# Shaping a nanobody against a thioredoxin family protein

The target is a thioredoxin family protein from Desulfobacterales, or possibly one domain of it: MGEPIEAEKPQGLEVKVLGPGCPNCEKLEQMVYQVMETENIIGSVEHVRDLEEIASYGLVGLPALVINGEVKSVGRFPRESQLRDWFEQAAVHGH

The starting binder is a 119-residue nanobody: EVQLLESGGGLVQPGGSLRLSCAASGRVSNIYLMAWFRQAPGKERELVSEIYYDGSTNYADSVKGRFTISRDNSKNTLYLQMNSLKPEDTAVYYCNAIIRDGNFFLMYWGQGTLVTVSS

The two are predicted to dock like this:
Amino acid sequence: MGEPIEAEKPQGLEVKVLGPGCPNCEKLEQMVYQVMETENIIGSVEHVRDLEEIASYGLVGLPALVINGEVKSVGRFPRESQLRDWFEQAAVHGH
Amino acid sequence: EVQLLESGGGLVQPGGSLRLSCAASGRVSNIYLMAWFRQAPGKERELVSEIYYDGSTNYADSVKGRFTISRDNSKNTLYLQMNSLKPEDTAVYYCNAIIRDGNFFLMYWGQGTLVTVSS
Repeated sequence: MGEPIEAEKPQGLEVKVLGPGCPNCEKLEQMVYQVMETENIIGSVEHVRDLEEIASYGLVGLPALVINGEVKSVGRFPRESQLRDWFEQAAVHGH
Repeated sequence: EVQLLESGGGLVQPGGSLRLSCAASGRVSNIYLMAWFRQAPGKERELVSEIYYDGSTNYADSVKGRFTISRDNSKNTLYLQMNSLKPEDTAVYYCNAIIRDGNFFLMYWGQGTLVTVSS
């Protein structure tokens, strides 16, 4: 893995969990934190509950997972291995 | 399998009033919230008001004191009473519903109803 470049966000992941308060919203957020800790990944995690922001993504289901502005999961609970792959690819490529 | 149909839009003079309706049909159980959005030409869609399953409400600052959201559970119908209308309220108004489906939510939209406030 290459050295992070602070001026851009290639190594600082922006992860958003979109959804109202729900058990799967909370589980997804917890899984995100756990994977980031296990993989030693630096980034931010926001649980977005604001309906206007959620609606701007044009989604048909919730919760949804957004990584660096890209929607990765909608209305489902991704496997931990899939989440790890997405995080590792995002950290290496920087976007 | 929920369908939302808005009605009540039209042309109105500034200072006038309109009442929008959104009839929900299909399997309309476990509604978590319903909301009104609007989209003016050339602008992004914005939240106008929302009403939750427990009756709590929220309004955009631009419509507070002028618009009132309400529901009639017996008819599965969402309303928006719009008073003191201004030209900037001109937009297509969309009904939105978030419905709990087990541990997840489904998000539904209506086709929209046009409101024109002409000076």

The site spans a target helix carrying Leu51, Glu52 and Ala55, and loops around Pro20, Val60 to Pro63, and Gly75. The nanobody's framework covers the helix, while Tyr32 in its first binding loop, CDR1, rests on target Pro20. In CDR3, Phe104 lies against target Pro63, Gly75 and Arg76, and Phe105 and Met107 pair their backbones with target Leu62 and Val60.

Residues are numbered sequentially along each chain, without an antibody numbering scheme. All structures and binding effects here are computed, and none has been measured. Each design is built on, and compared with, the best so far, called the working design.

## The binding loops

What happens when Tyr32→Gln, Phe105→Val and Met107→Ile go in together? The design is predicted to bind far worse. The original side chains cover target Pro20, Cys22, Ala55, Val60 and Leu62. The variant cannot be placed reliably on the target, so no single swap can be blamed.

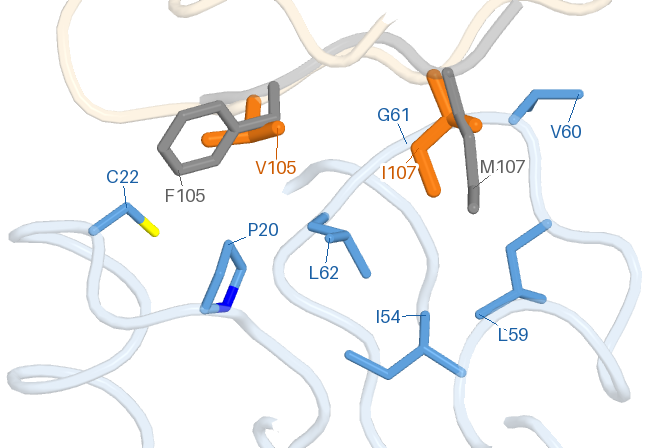
Phe105→Val and Met107→Ile near target Pro20, Cys22, Val60 and Leu62, with old side chains gray, new ones orange and target residues blue. Here and below, any dashes link polar atoms that lie close in one sampled model; some don't hold up in repeat predictions, and the text doesn't count them.

How about Leu33→Lys, Phe104→Val and Leu106→Tyr? These come out far behind in the prediction, again with no dependable bound structure. Leu33 and Leu106 only graze the target to begin with, so losing the Phe104 ring is a plausible cause, though it is not tested alone.

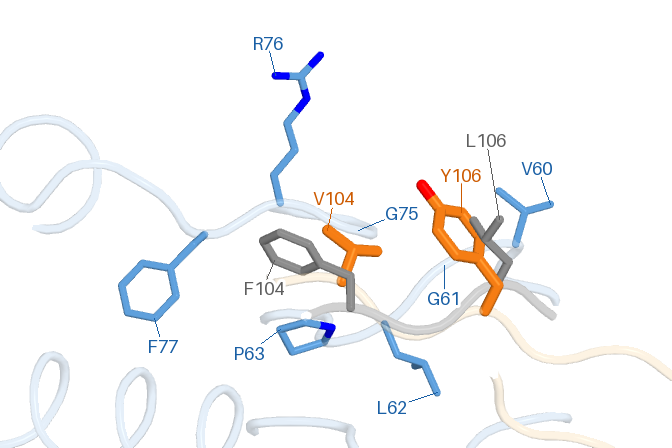
Phe104→Val and Leu106→Tyr beside target Val60, Pro63, Gly75 and Arg76.

What does Tyr32→Asn do by itself? It is expected to hurt. Tyrosine sits against target Pro20, which the shorter asparagine hardly reaches. Aromatic rings often pair well with proline, and a small polar amide is probably a poor substitute.

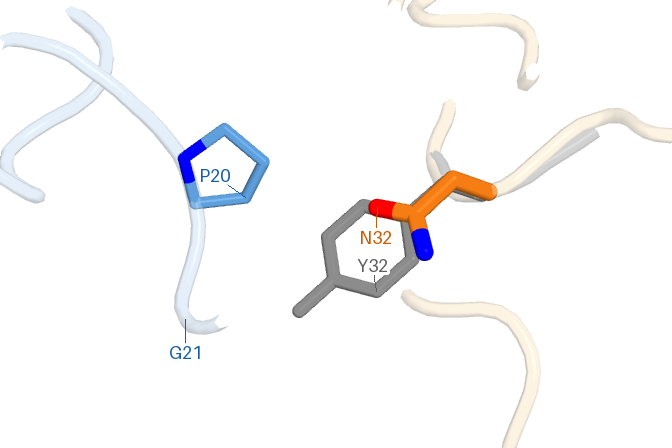
Tyr32→Asn next to target Pro20 and Gly21.

Where do Leu33→Phe, Ile98→Thr and Phe105→Met lead? This design is expected to be a much weaker binder. Beforehand, Leu33 and Ile98 skim target Leu51, and Phe105 covers target Pro20, Cys22 and Leu62. The new arrangement is too uncertain for contacts to explain the drop.

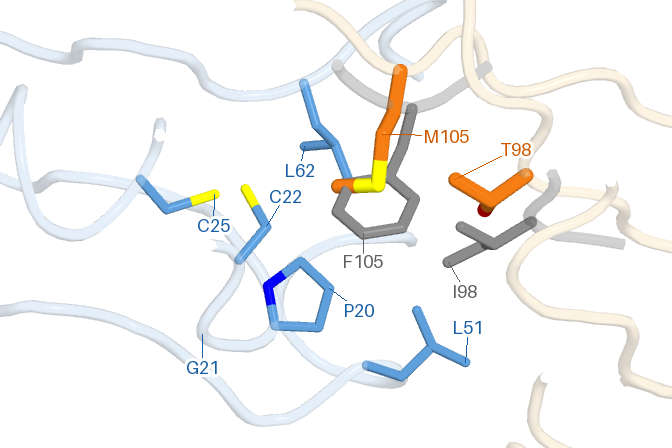
Phe105→Met and Ile98→Thr among target Pro20, Cys22, Leu51 and Leu62.

And Tyr52→Arg, in CDR2? The modelled interface improves, and this becomes the working design. The tyrosine has no consistent partner, whereas arginine brushes target Pro20. Binder Tyr32 also gains a hydrogen bond to that proline's backbone, so part of the benefit may be indirect.

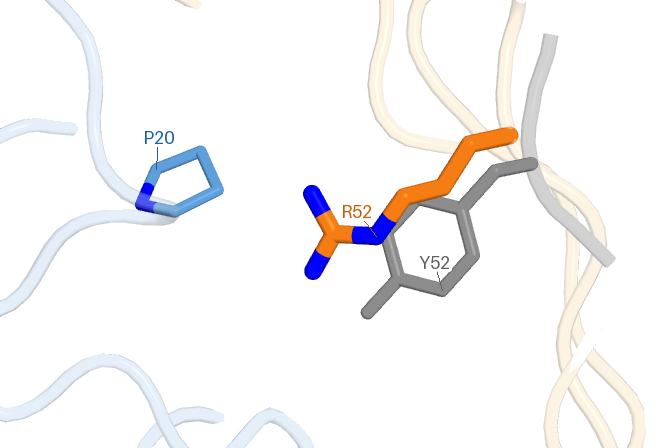
Tyr52→Arg near target Pro20.

## CDR3 and its neighbours

How do Phe104→Met and Leu106→Tyr fare? The pair is predicted to bind worse. Methionine keeps the contacts with target Gly75 and Arg76 but gives up Pro63 and Phe77, suggesting that a flat ring fills this patch better than a flexible chain. Position 106 stays peripheral, and binder Met107 loses its packing against target Val60.

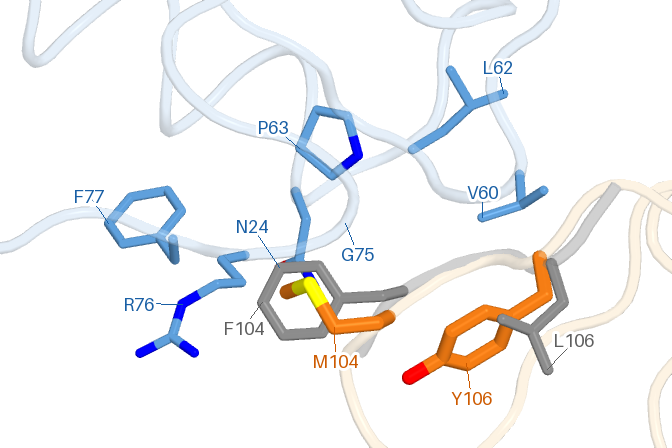
Phe104→Met and Leu106→Tyr with target Val60, Pro63, Gly75, Arg76 and Phe77.

What follows from Asn96→Ile? The design comes out behind in the prediction. Isoleucine turns a glancing contact with target Leu51 into a close one, and binder Met107 picks up target Leu62. These gains do not explain the result, a reminder that extra hydrophobic contact need not help.

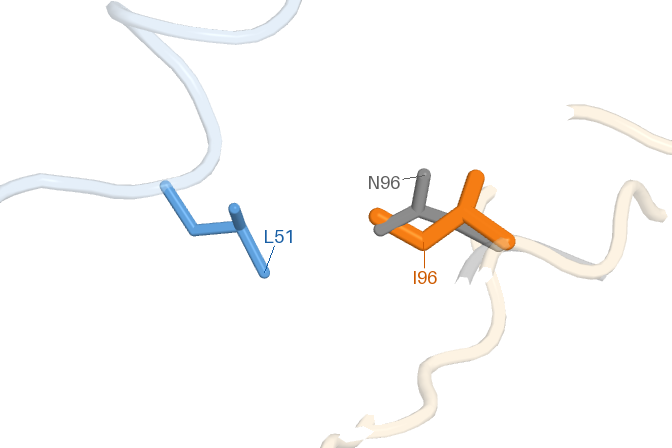
Asn96→Ile beside target Leu51.

What if Leu33→His, Phe104→Arg and Leu106→Met are combined? The modelled interface deteriorates sharply. Histidine loosens the contact Leu33 now makes with target Leu51, and arginine retains only target Gly75 from the phenylalanine's patch. Met106 gains target Val60 as Met107 loses it, and Phe105 leaves target Pro20. Polar side chains at 33 and 104 probably suit these largely nonpolar surfaces poorly.

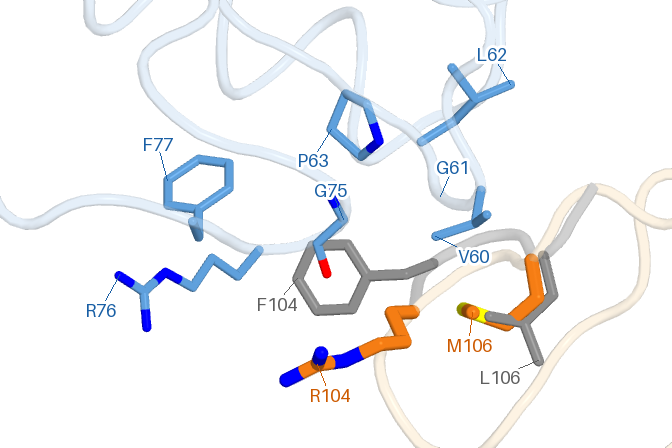
Phe104→Arg and Leu106→Met near target Val60, Pro63, Gly75 and Arg76.

## Around target Pro20, Cys22 and Asn24

What comes of Tyr32→Gly with Phe105→Trp? Together they are expected to hurt. Glycine forfeits both the packing and the hydrogen bond at target Pro20. Tryptophan keeps target Cys22 and the backbone bond to Leu62, but despite its size no longer lies against Pro20 or Leu62. A new contact between binder Ile98 and target Leu62 apparently cannot compensate.

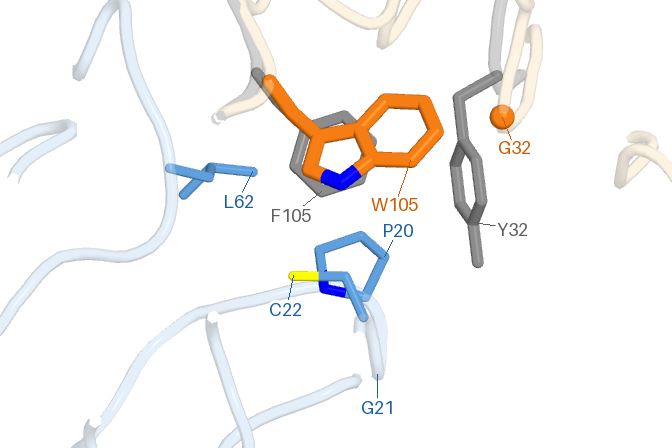
Phe105→Trp and Tyr32→Gly around target Pro20, Cys22 and Leu62.

How do Leu33→Ile and Phe105→Tyr compare? Predicted binding is about the same, and the working design stays. Isoleucine only skims target Leu51, Tyr105 keeps just target Cys22 and the Leu62 backbone bond, and binder Tyr32 loses its hydrogen bond. The contacts do not reveal why these losses cost so little.

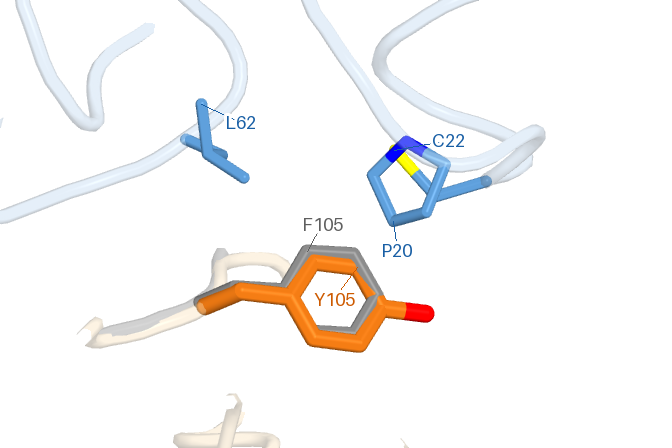
Phe105→Tyr beside target Pro20, Cys22 and Leu62.

What about Asn103→Gly with Leu106→Lys? This design is expected to be a stronger binder, and both swaps carry forward. Position 103 keeps its backbone hydrogen bond to target Asn24, while binder Phe104 takes over the packing there. Lysine, like leucine, only grazes target Val60 and Gly61. Glycine may let the loop settle, or lysine may suit an exposed position, but their effects cannot be separated.

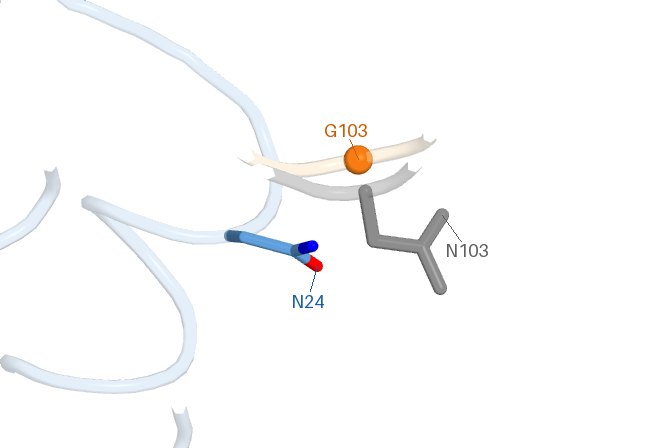
Asn103→Gly next to target Asn24.

What does Phe105→Gly do alone? The prediction hardly moves, so the working design keeps phenylalanine. The ring's contacts vanish, but the backbone bond to target Leu62 survives. Other binder residues seem to compensate: Tyr32 reaches target Cys22, Ile98 meets target Pro20, and Arg52 forms a hydrogen bond to the backbone of target Arg49.

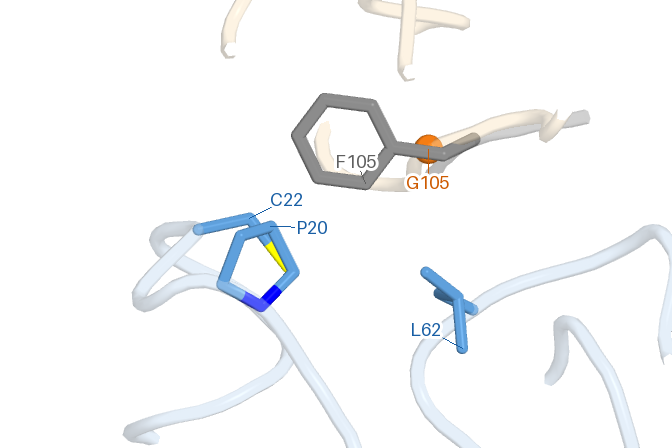
Phe105→Gly with target Pro20, Cys22 and Leu62.

## Between target Pro20 and the Leu51 helix

How do Tyr32→Thr, Glu50→Met and Phe105→Leu perform? They come out behind in the prediction. Leucine preserves the phenylalanine's contacts, which points toward the other swaps. Threonine loses target Pro20, and both Met50 and Leu33 of the binder ease away from target Leu51.

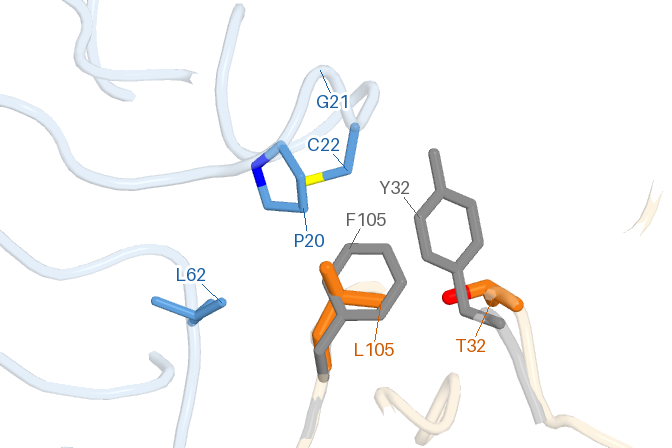
Phe105→Leu and Tyr32→Thr near target Pro20, Cys22 and Leu62.

What is the effect of Leu33→Ala, Glu50→Phe and Lys106→Met? The design is predicted to bind far worse. Phe50 still meets target Leu51 and position 106 remains marginal, but alanine falls short of the helix. In the framework, Phe37 loses target Leu51 and Glu52, and Leu47 loses its backbone hydrogen bond to that glutamate. A looser hold on the helix is the likely cause.

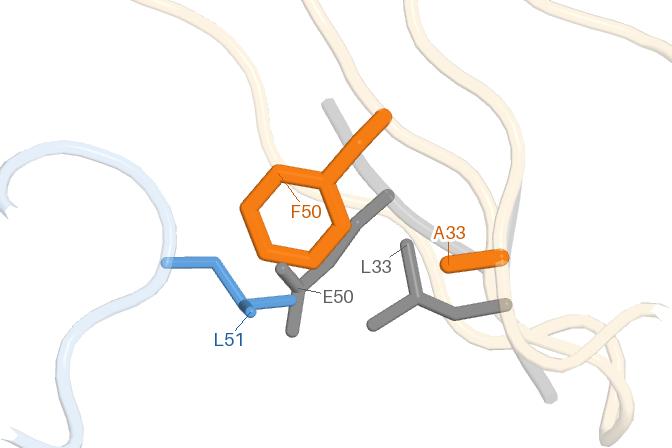
Glu50→Phe and Leu33→Ala beside target Leu51.

And Tyr32→Val with Gly103→Asp? The modelled interface deteriorates. Valine still rests on target Pro20 and aspartate keeps the backbone bond to target Asn24, so the contacts offer no clear explanation. The missing ring, the added charge or a less flexible loop could each contribute.

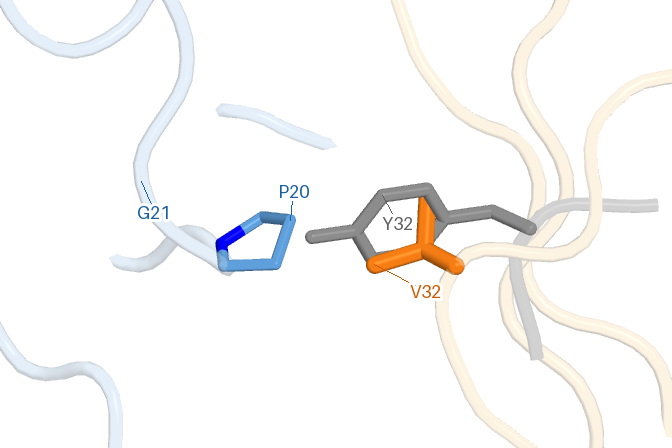
Tyr32→Val next to target Pro20 and Gly21.

## CDR3 along target Val60 to Pro63

What happens with Asn30→Gly, Phe105→Gly and Lys106→Thr? The trio comes out ahead in the prediction and becomes the working design. Gly105 again keeps its backbone bond, while binder Tyr32, Ile98 and Arg52 gain target Cys22, Pro20 and Arg49, respectively. Gly103 loses a hydrogen bond to target Asn24, though their backbones are linked in the new design.

Since Phe105→Gly alone is neutral, the gain seems to require at least one of the other swaps. Contacts do not show why: position 30 has no stable partner before or after, and Thr106 merely brushes target Val60.

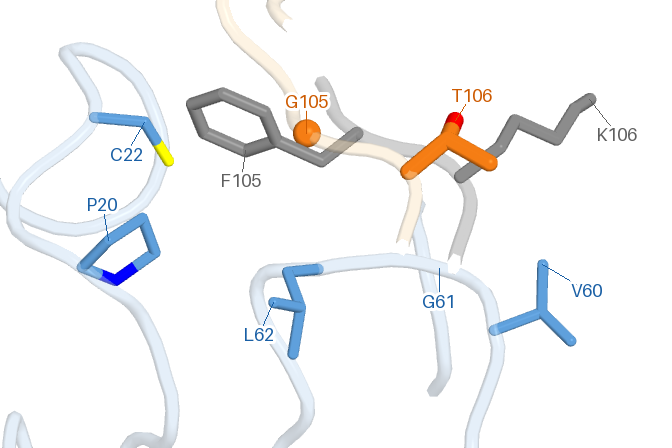
Phe105→Gly and Lys106→Thr among target Pro20, Cys22, Val60 and Leu62.

Where do Phe104→Glu and Gly105→Val leave things? They are expected to hurt badly. Phe104 spans target Asn24, Leu62, Pro63, Gly75 and Arg76, and glutamate holds none of them, probably because a carboxylate prefers water to this surface. Val105 and Thr106 add packing against target Leu62 and Val60, but Gly103 loses its backbone link to target Asn24 and Met107 no longer rests on Val60.

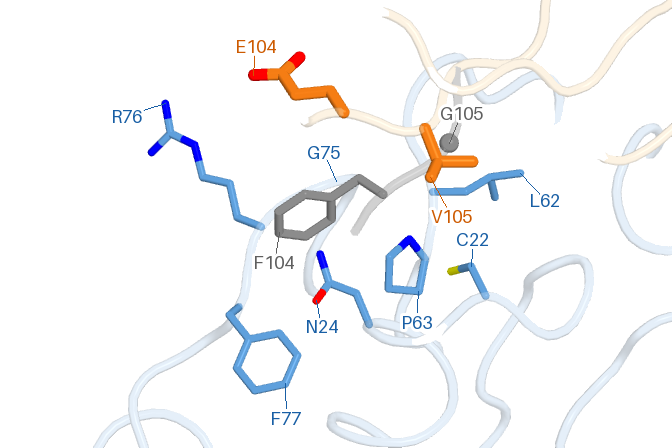
Phe104→Glu and Gly105→Val with target Asn24, Leu62, Pro63, Gly75 and Arg76.

## What this target wants from a binder

The best design overall carries Asn30→Gly, Tyr52→Arg, Asn103→Gly, Phe105→Gly and Leu106→Thr, and is predicted to bind far better than the start. Its sequence is: EVQLLESGGGLVQPGGSLRLSCAASGRVSGIYLMAWFRQAPGKERELVSEIRYDGSTNYADSVKGRFTISRDNSKNTLYLQMNSLKPEDTAVYYCNAIIRDGGFGTMYWGQGTLVTVSS

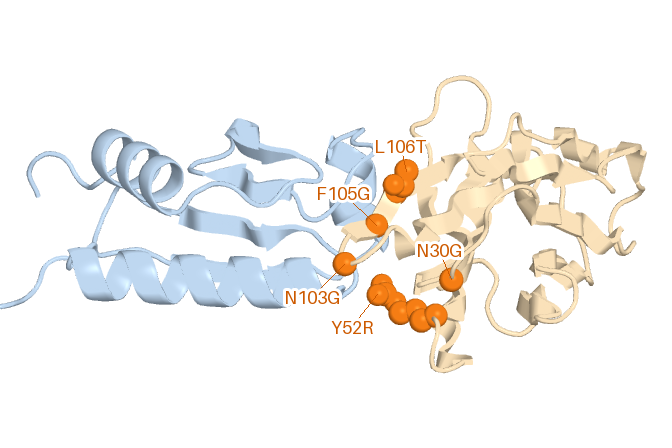
The final complex, with the target pale blue, the binder pale orange and side chains that differ from the start as orange spheres.

The predictions favor two aromatic anchors on the binder: Tyr32 against target Pro20 and Cys22, and Phe104 across the target patch around Pro63 and Gly75. Every design replacing either falls behind, although only Tyr32 is tested alone.

They also favor a CDR3 that pairs through its backbone, joining binder positions 103, 105 and 107 to target Asn24, Leu62 and Val60. Glycine serves at 103 and 105, with Tyr32 and Ile98 covering the nearby nonpolar surface. Met107 adds hydrophobic packing, while position 106 can be polar.

At the helix, the preferred designs keep binder Leu33, Phe37 and Glu50 around target Leu51, with framework Leu47 and Trp109 on target Glu52 and Ala55. A long hydrogen bond donor, binder Arg52, reaches the backbone of target Arg49.

The predictions argue against shrinking Tyr32, putting a charge at 104, loosening the contacts around target Leu51, and assuming that a greasier side chain, such as isoleucine at 96, will help.